Scientist: The site on this bacterial PDZ domain-containing protein is a strand with backbone groups available for hydrogen bonding, set among nonpolar side chains and flanked by charges. How does a 64-residue minibinder satisfy all three kinds of chemistry?

The target is: MLSPRDDLQELDELQEDDASKQDEPNTETIIGDTPDDTVALKANTRGKSLLGLDVRPITPEVARQLNLRGTEGVVVVRVEEDGAAAEAGLQRGDVIREVNRQRVRSMQDFERATRDLKEGDRVTLLLQRGSQALYVAFTVARG

The starting binder is: SELERILADAELAGAPENPDDPDGPAAVRFPADSPAFREFRRLLPETGDNPPRFMREVIRRLRQ

Folding the sequences together gives this model.
Amino acid sequence: MLSPRDDLQELDELQEDDASKQDEPNTETIIGDTPDDTVALKANTRGKSLLGLDVRPITPEVARQLNLRGTEGVVVVRVEEDGAAAEAGLQRGDVIREVNRQRVRSMQDFERATRDLKEGDRVTLLLQRGSQALYVAFTVARG
Amino acid sequence: SELERILADAELAGAPENPDDPDGPAAVRFPADSPAFREFRRLLPETGDNPPRFMREVIRRLRQ
Repeated sequence: MLSPRDDLQELDELQEDDASKQDEPNTETIIGDTPDDTVALKANTRGKSLLGLDVRPITPEVARQLNLRGTEGVVVVRVEEDGAAAEAGLQRGDVIREVNRQRVRSMQDFERATRDLKEGDRVTLLLQRGSQALYVAFTVARG
Repeated sequence: SELERILADAELAGAPENPDDPDGPAAVRFPADSPAFREFRRLLPETGDNPPRFMREVIRRLRQ
């Protein structure tokens, strides 16, 4: 019988013994030891200082709460009342999918897409808000 | 035409305080996964003006 569970018997992951256990524990990826915290801090700093946004990674729990099909993107958890994003109409719960047409799948993508933004630049975001997709454009605030 | 198809499902979003200001915030929304959204996204230039000129044109037409 085609049991969907038969693939659970496939422990032929010979590749797991592979690698000779390179033991890359020495964290040559300088920033990679705690990538969530470090990347999230950088992305959140850029969002707050330039856009007036506080963003977070989309965890599976957040994806379920927002009825998303996956965890790609970053979620807005706070919008600074006097900031450029508030004036443009961003709201808590918005999911950012693109910044200036660069795809944002993670906090790292968000940090990368905002890294070169400066006060006075225009920014265009693609957001998901519930069942709607929004393109929002505004000017990066000074300060 | 592509523009007419887009305009049929596009809506203004987040009206700015001065809706005639070409330099102010601008927004347009679509039903997610709609053909209009996909076509609009496909027609946005990857480089050039920001907001893209096509986005400005769609918004301008919606405000008429």

Colleague: The structures and outcomes here are all computed predictions, with no experimental measurement behind them. The binder pairs a strand with the target's, its Ala26, Val28 and Phe30 making backbone hydrogen bonds with target Ala137, Tyr135 and Ala133. Binder Phe37, Phe40, Leu44 and Met55 gather around target Tyr135, while binder Arg41 forms a salt bridge with target Glu98.

Scientist: Is F40Y expected to enhance affinity or reduce it?

Colleague: It is expected to reduce it greatly. Phe40, in the binder's second helix, rests against target Tyr135, and with tyrosine there is no reliable bound arrangement. The added hydroxyl may be hard to accommodate in nonpolar surroundings. The starting design remains the baseline.

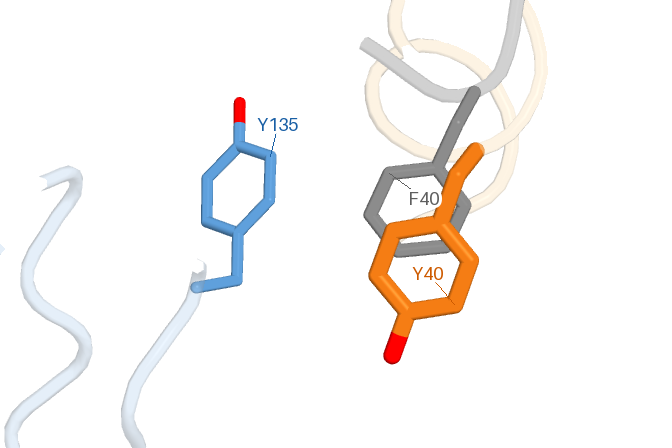
F40Y, with the old side chain in gray, the new one in orange and target Tyr135 in blue. Only one of the repeated predictions is pictured each time, with dashes for its possible hydrogen bonds; the discussion ignores those that don't recur across predictions.

Scientist: What do P25K, D33E and N50L do to the strength of the complex?

Colleague: They are predicted to weaken it severely. In the binder's loops, Pro25 touches target Glu87 and Ala88, Asp33 grazes target Arg69, and Asn50 hydrogen-bonds to target Asn100, Thr124 and Arg122. Leucine's side chain cannot make those bonds, but the variant has no dependable pose, and no single change can be blamed.

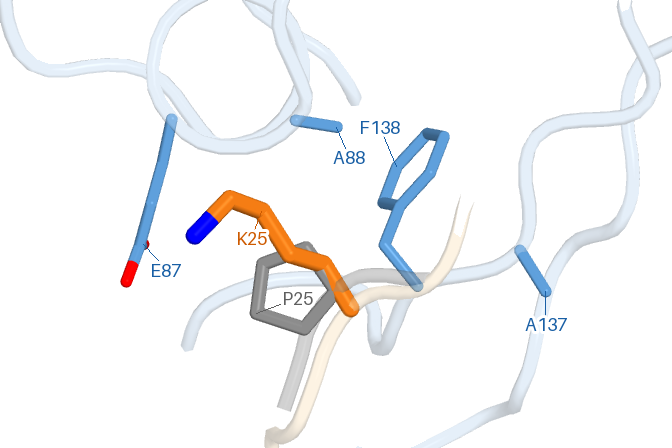
P25K beside target Glu87, Ala88, Ala137 and Phe138.

Scientist: If we swap in F40Y with E46D, does the binder hold on any differently?

Colleague: Yes, its modelled hold is far weaker. Tyr40 still lies against target Tyr135, and loop residue 46 only brushes target Arg101 with either acid. The contacts don't explain the loss, though F40Y is similarly costly alone.

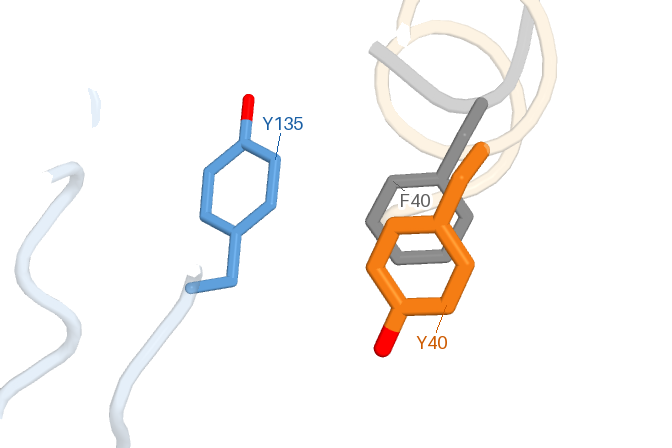
F40Y beside target Tyr135.

Scientist: Would R29K with F40W count as affinity-maturing?

Colleague: No, predicted affinity erodes sharply. Arg29, on the binder's strand, hydrogen-bonds to target Gln132 and touches target Leu134, whereas the variant cannot be placed with confidence. Tryptophan may be too bulky beside target Tyr135, although the shorter lysine could contribute.

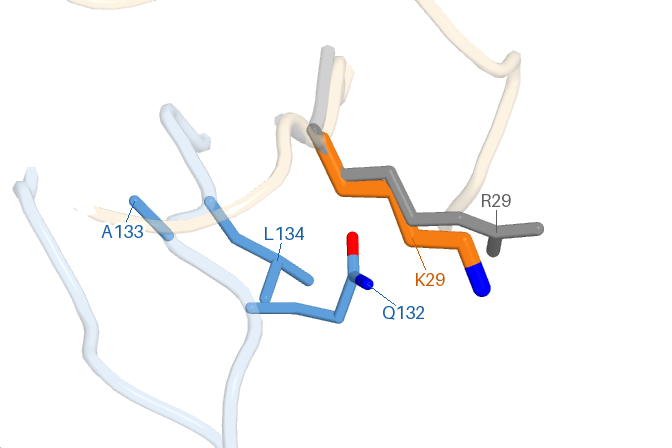
R29K with target Gln132, Ala133 and Leu134.

Scientist: What would you expect from D23E, R41V and P45L?

Colleague: Expect much weaker binding. No convincing pose emerges. Valine cannot keep the salt bridge from helical Arg41 to target Glu98, which is one plausible cause. In the loops, the trial also replaces Pro45, whose backbone bonds to target Arg101, and Asp23, which hardly reaches the target.

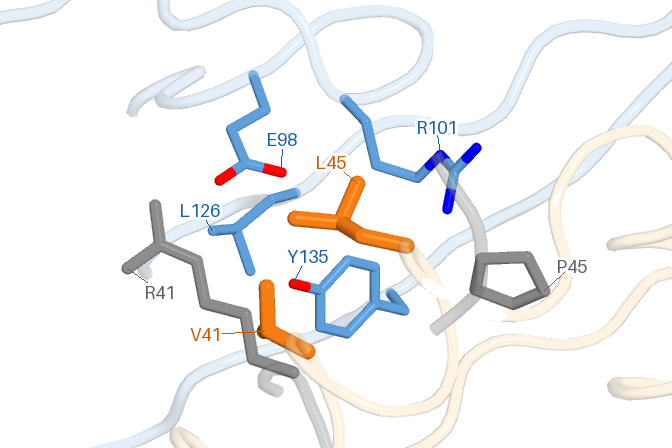
P45L and R41V laid onto the earlier design's pose, with target Glu98, Arg101, Leu126 and Tyr135.

Scientist: Are D9G, P25V and A32L expected to be enhancing or reducing?

Colleague: Expected to be enhancing, and together they become the baseline. Loop residue 32 keeps its backbone bond with target Ser131, but leucine lies against target Gln128 and Ser131, where alanine touched target Gln132. Val25 retains contact with target Ala88 while giving up target Glu87, and position 9, in the first helix, has no lasting contact either way. Leucine's larger surface may help, though this trial doesn't isolate it.

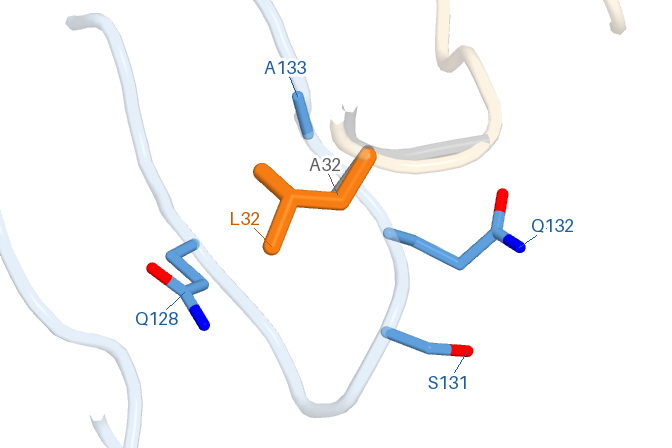
A32L with target Gln128, Ser131, Gln132 and Ala133.

Scientist: What does L32G do to the strength of the complex?

Colleague: It weakens it greatly in the prediction. The backbone bond with target Ser131 survives, but the packing against target Gln128 and Ser131 disappears. That suggests the side chain matters, and glycine may also loosen the loop.

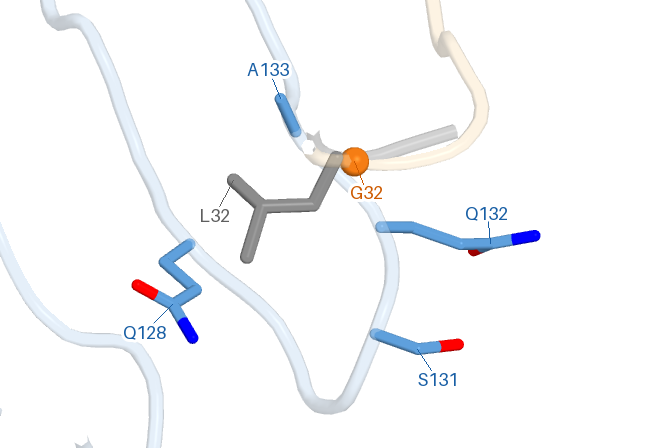
L32G with target Gln128, Ser131, Gln132 and Ala133.

Scientist: With D23N, A26L and R29E, does the binder hold on differently?

Colleague: Not really; the computed hold is about the same, so the baseline stays. Leu26 adds packing against target Ala137 to its backbone bond, and Glu29 touches target Leu134 as arginine does. Asn23 keeps a backbone bond to target Arg122 but loses the one to target Thr139. Gains and losses may cancel.

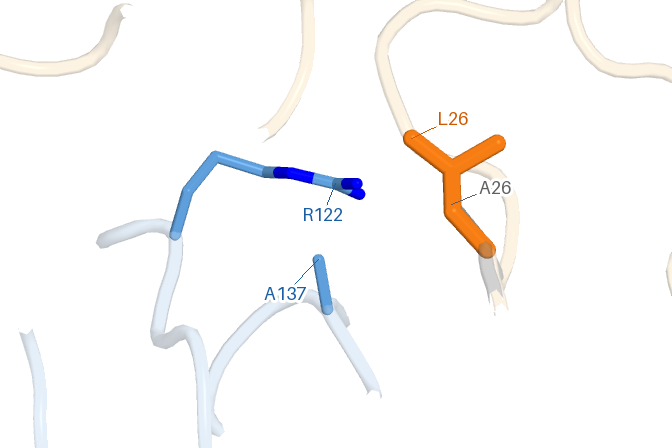
A26L near target Arg122 and Ala137.

Scientist: Would A26L with R29Q mature affinity?

Colleague: Yes, predicted affinity improves, and both changes join the baseline. Leu26 again meets target Ala137, Gln29 stays against target Leu134, and binder Asp49 gains a salt bridge with target Arg101. Since the previous trial also has Leu26, the difference presumably lies in neutral glutamine rather than glutamate, or in keeping Asp23.

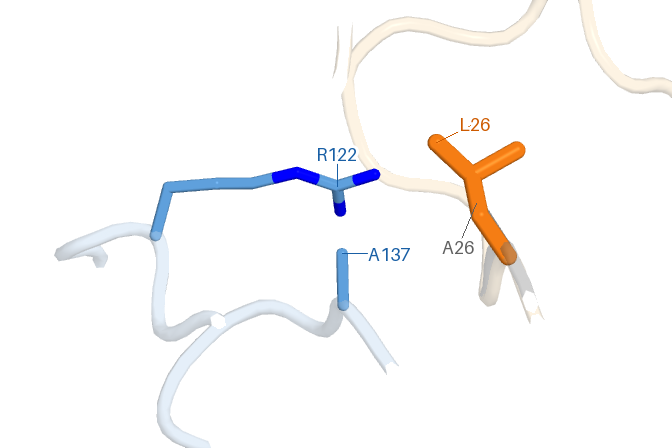
A26L with target Arg122 and Ala137.

Scientist: What would you expect if D33E were applied alone?

Colleague: Expect stronger binding, probably. Asp33 has no lasting target contact in this baseline, whereas Glu33 forms a salt bridge with target Arg69. One extra methylene seems to bring the same charge within reach, so the earlier loss with P25K and N50L more likely came from one or both of those. Glu33 is carried forward.

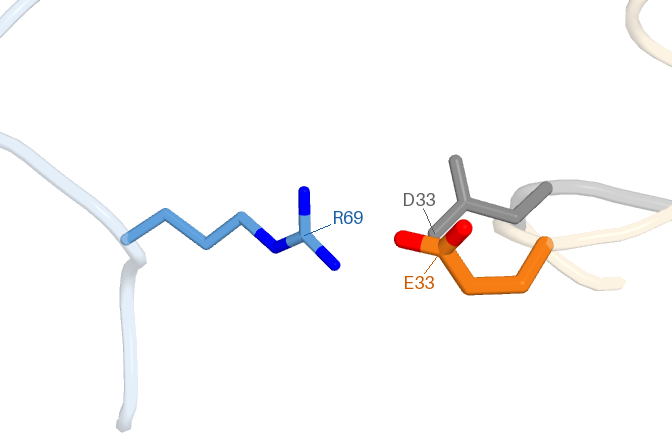
D33E beside target Arg69.

Scientist: Should D23S, G24K and P51D enhance affinity or reduce it?

Colleague: They are expected to reduce it greatly, leaving the baseline as it is. All three sit in loops. Gly24's backbone bond to target Arg122 is lost with lysine, Asp51 gives up proline's packing against target Ala137, and residue 23 stays marginal. Glycine may permit a turn that lysine disfavors, and a charge seems ill suited beside alanine.

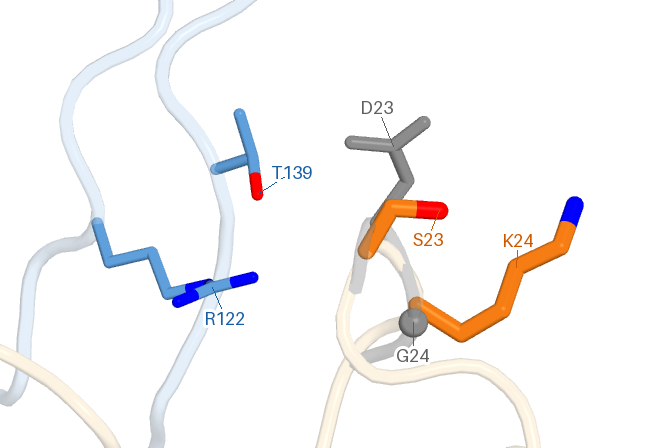
D23S and G24K with target Arg122 and Thr139.

Scientist: What does P19V do to the complex?

Colleague: It is predicted to weaken it. Neither residue at this loop position keeps contact with the target, yet binder Asn50 loses its bonds to target Asn100 and Arg122. The effect looks indirect, perhaps because proline's ring helps set the binder's shape.

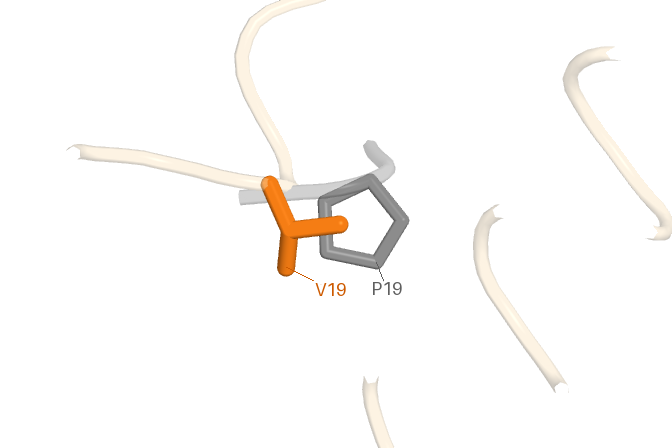
P19V, with no target residue close enough to be drawn.

Scientist: If we swap in V25T, L26A and E46G, is the hold any different?

Colleague: Yes, the modelled hold is weaker. Thr25 still touches target Ala88, Ala26 keeps the backbone bond with target Ala137, and residue 46 still just grazes target Arg101. Nearby, binder Leu44 loses its contacts with that arginine as other loop residues gain bonds to it, so the contacts offer no clear cause.

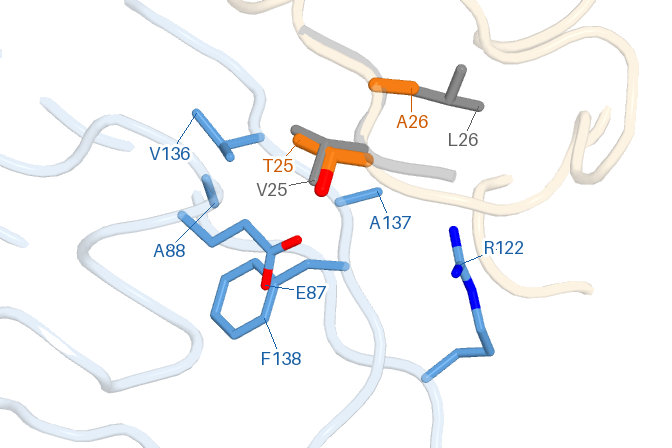
V25T and L26A with target residues including Ala88, Arg122 and Ala137.

Scientist: Would D49M be considered an affinity-maturing change?

Colleague: No, computed affinity falls steeply. In the current baseline Asp49 has no persistent target contact, and methionine makes none. Its loop neighbors suffer, however: Pro45 loses its bond to target Arg101, and Asn50 those to target Asn100 and Arg122. Aspartate may help hold this loop in shape.

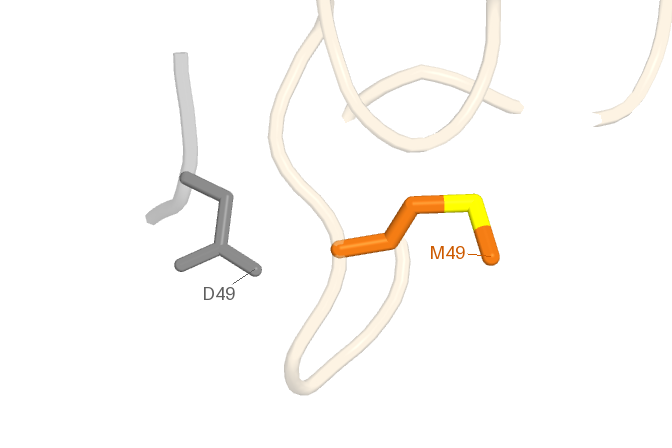
D49M, with the old binder laid onto the new pose and no target residue close enough to be drawn.

Scientist: What would you expect from F30V, L44F and P51L?

Colleague: Expect far weaker binding. In the baseline, Phe30 pairs with target Ala133, Leu44 lies against target Arg101 and Tyr135, and Pro51 meets target Ala137. The variant has no trustworthy pose. All three stay nonpolar, so size and shape are likelier problems than polarity.

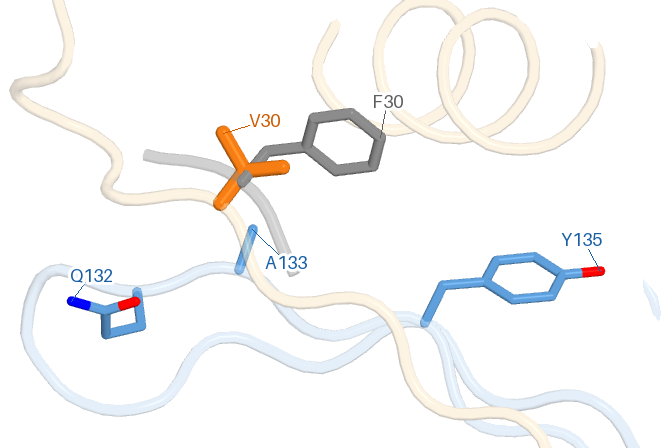
F30V with target Gln132, Ala133 and Tyr135.

Scientist: Are Q29R, P45R and P52A expected to be enhancing or reducing?

Colleague: Expected to be reducing. Residue 29 touches target Leu134 either way, and loop residue 52 stays at the fringe. Arg45 loses proline's backbone bond to target Arg101 and brings a like charge near it, which may contribute.

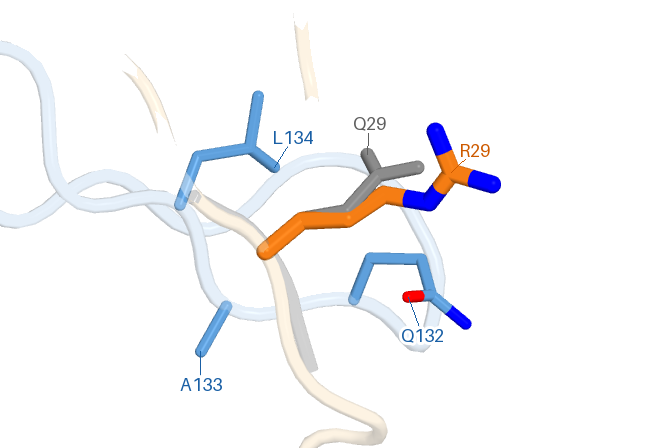
Q29R with target Gln132, Ala133 and Leu134.

Scientist: What does P52A alone do to the strength of the complex?

Colleague: It weakens the predicted complex, so it could account for the previous result. Pro52 only skims target Thr124, and alanine is similarly peripheral, but binder Leu44 and Pro45 lose contacts with target Arg101. Proline's stiffness may support the loop that carries them.

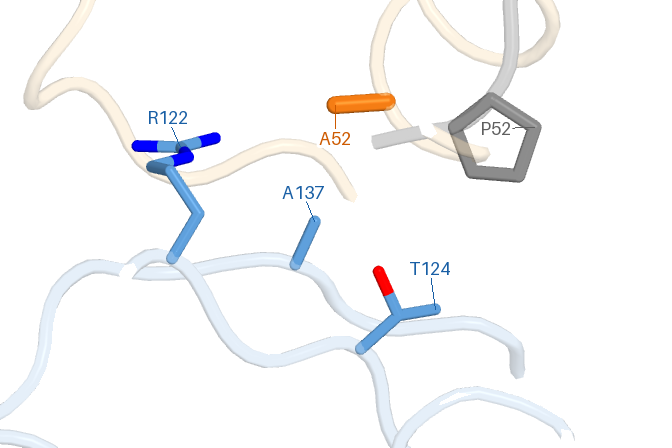
P52A with target Arg122, Thr124 and Ala137.

Scientist: Does the F30S variant hold on any differently?

Colleague: Yes, it is predicted to lose much of its hold. Serine keeps the strand's backbone bond with target Ala133, but binder Pro22, Ala27 and Leu44 lose contacts elsewhere. I would infer that the aromatic ring braces the binder in a way that a small polar side chain cannot.

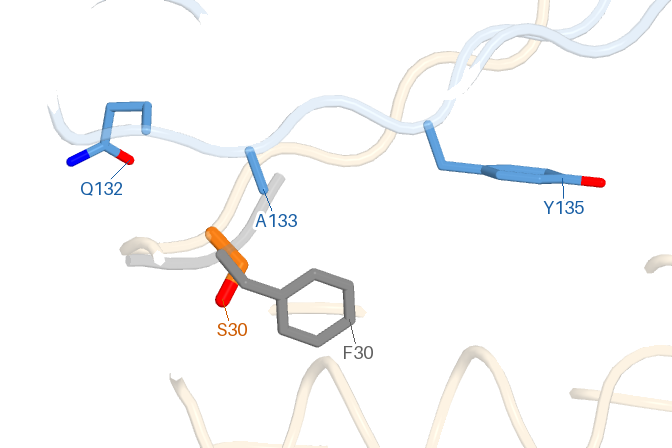
F30S with target Gln132, Ala133 and Tyr135.

Scientist: Would P45R with N50E mature affinity?

Colleague: No, predicted affinity erodes. Arg45 again lacks the backbone bond to target Arg101. Glu50 merely brushes that arginine, giving up asparagine's bonds to target Asn100, Thr124 and the Arg122 backbone. An amide both donates and accepts hydrogen bonds while a carboxylate only accepts, which may matter, though neither change is tried alone.

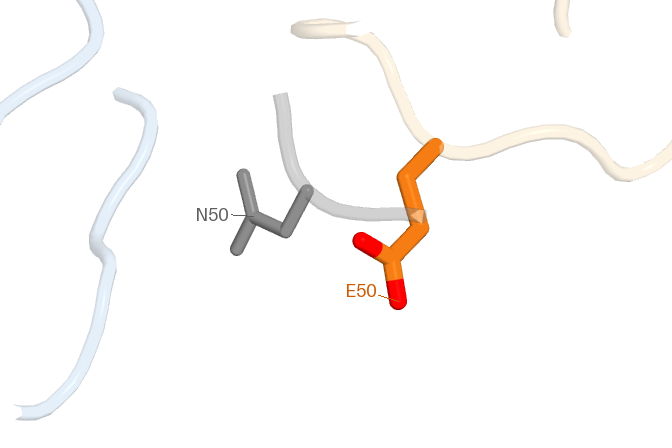
N50E, with the old binder laid onto the new pose and no target residue close enough to be drawn.

Scientist: Which design comes out best overall?

Colleague: The one carrying D9G, P25V, A26L, R29Q, A32L and D33E. It is predicted to bind far better than the start, with a confidently modelled interface.

Its sequence is: SELERILAGAELAGAPENPDDPDGVLAVQFPLESPAFREFRRLLPETGDNPPRFMREVIRRLRQ

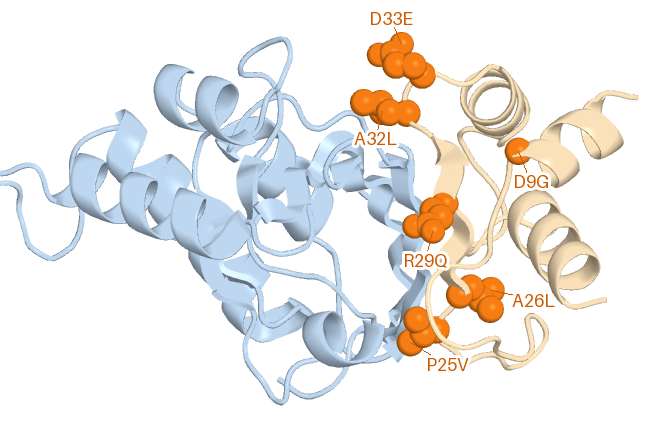
The whole final complex, with the target pale blue, the binder pale orange and side chains that differ from the start as orange spheres.

Scientist: So what does this target want from a binder?

Colleague: The predictions favor a strand whose positions 26, 28 and 30 pair with the target's backbone, with phenylalanine at 30 and the combination of Leu26 and Gln29. Around target Tyr135, the favored design keeps nonpolar Phe37, Phe40, Leu44 and Met55. At the edges, the predictions favor leucine at 32 against target Gln128 and an acid at 33 long enough to reach target Arg69. Arg41's salt bridge to target Glu98 and Asn50's hydrogen bonds also persist, though neither residue is changed in isolation.

They disfavor adding a hydroxyl to Phe40, stripping the bulk from positions 30 or 32, and the replacements tried for Pro19, Asp49 and Pro52. Those loop residues make little or no contact with the target, yet they appear to position the residues that do.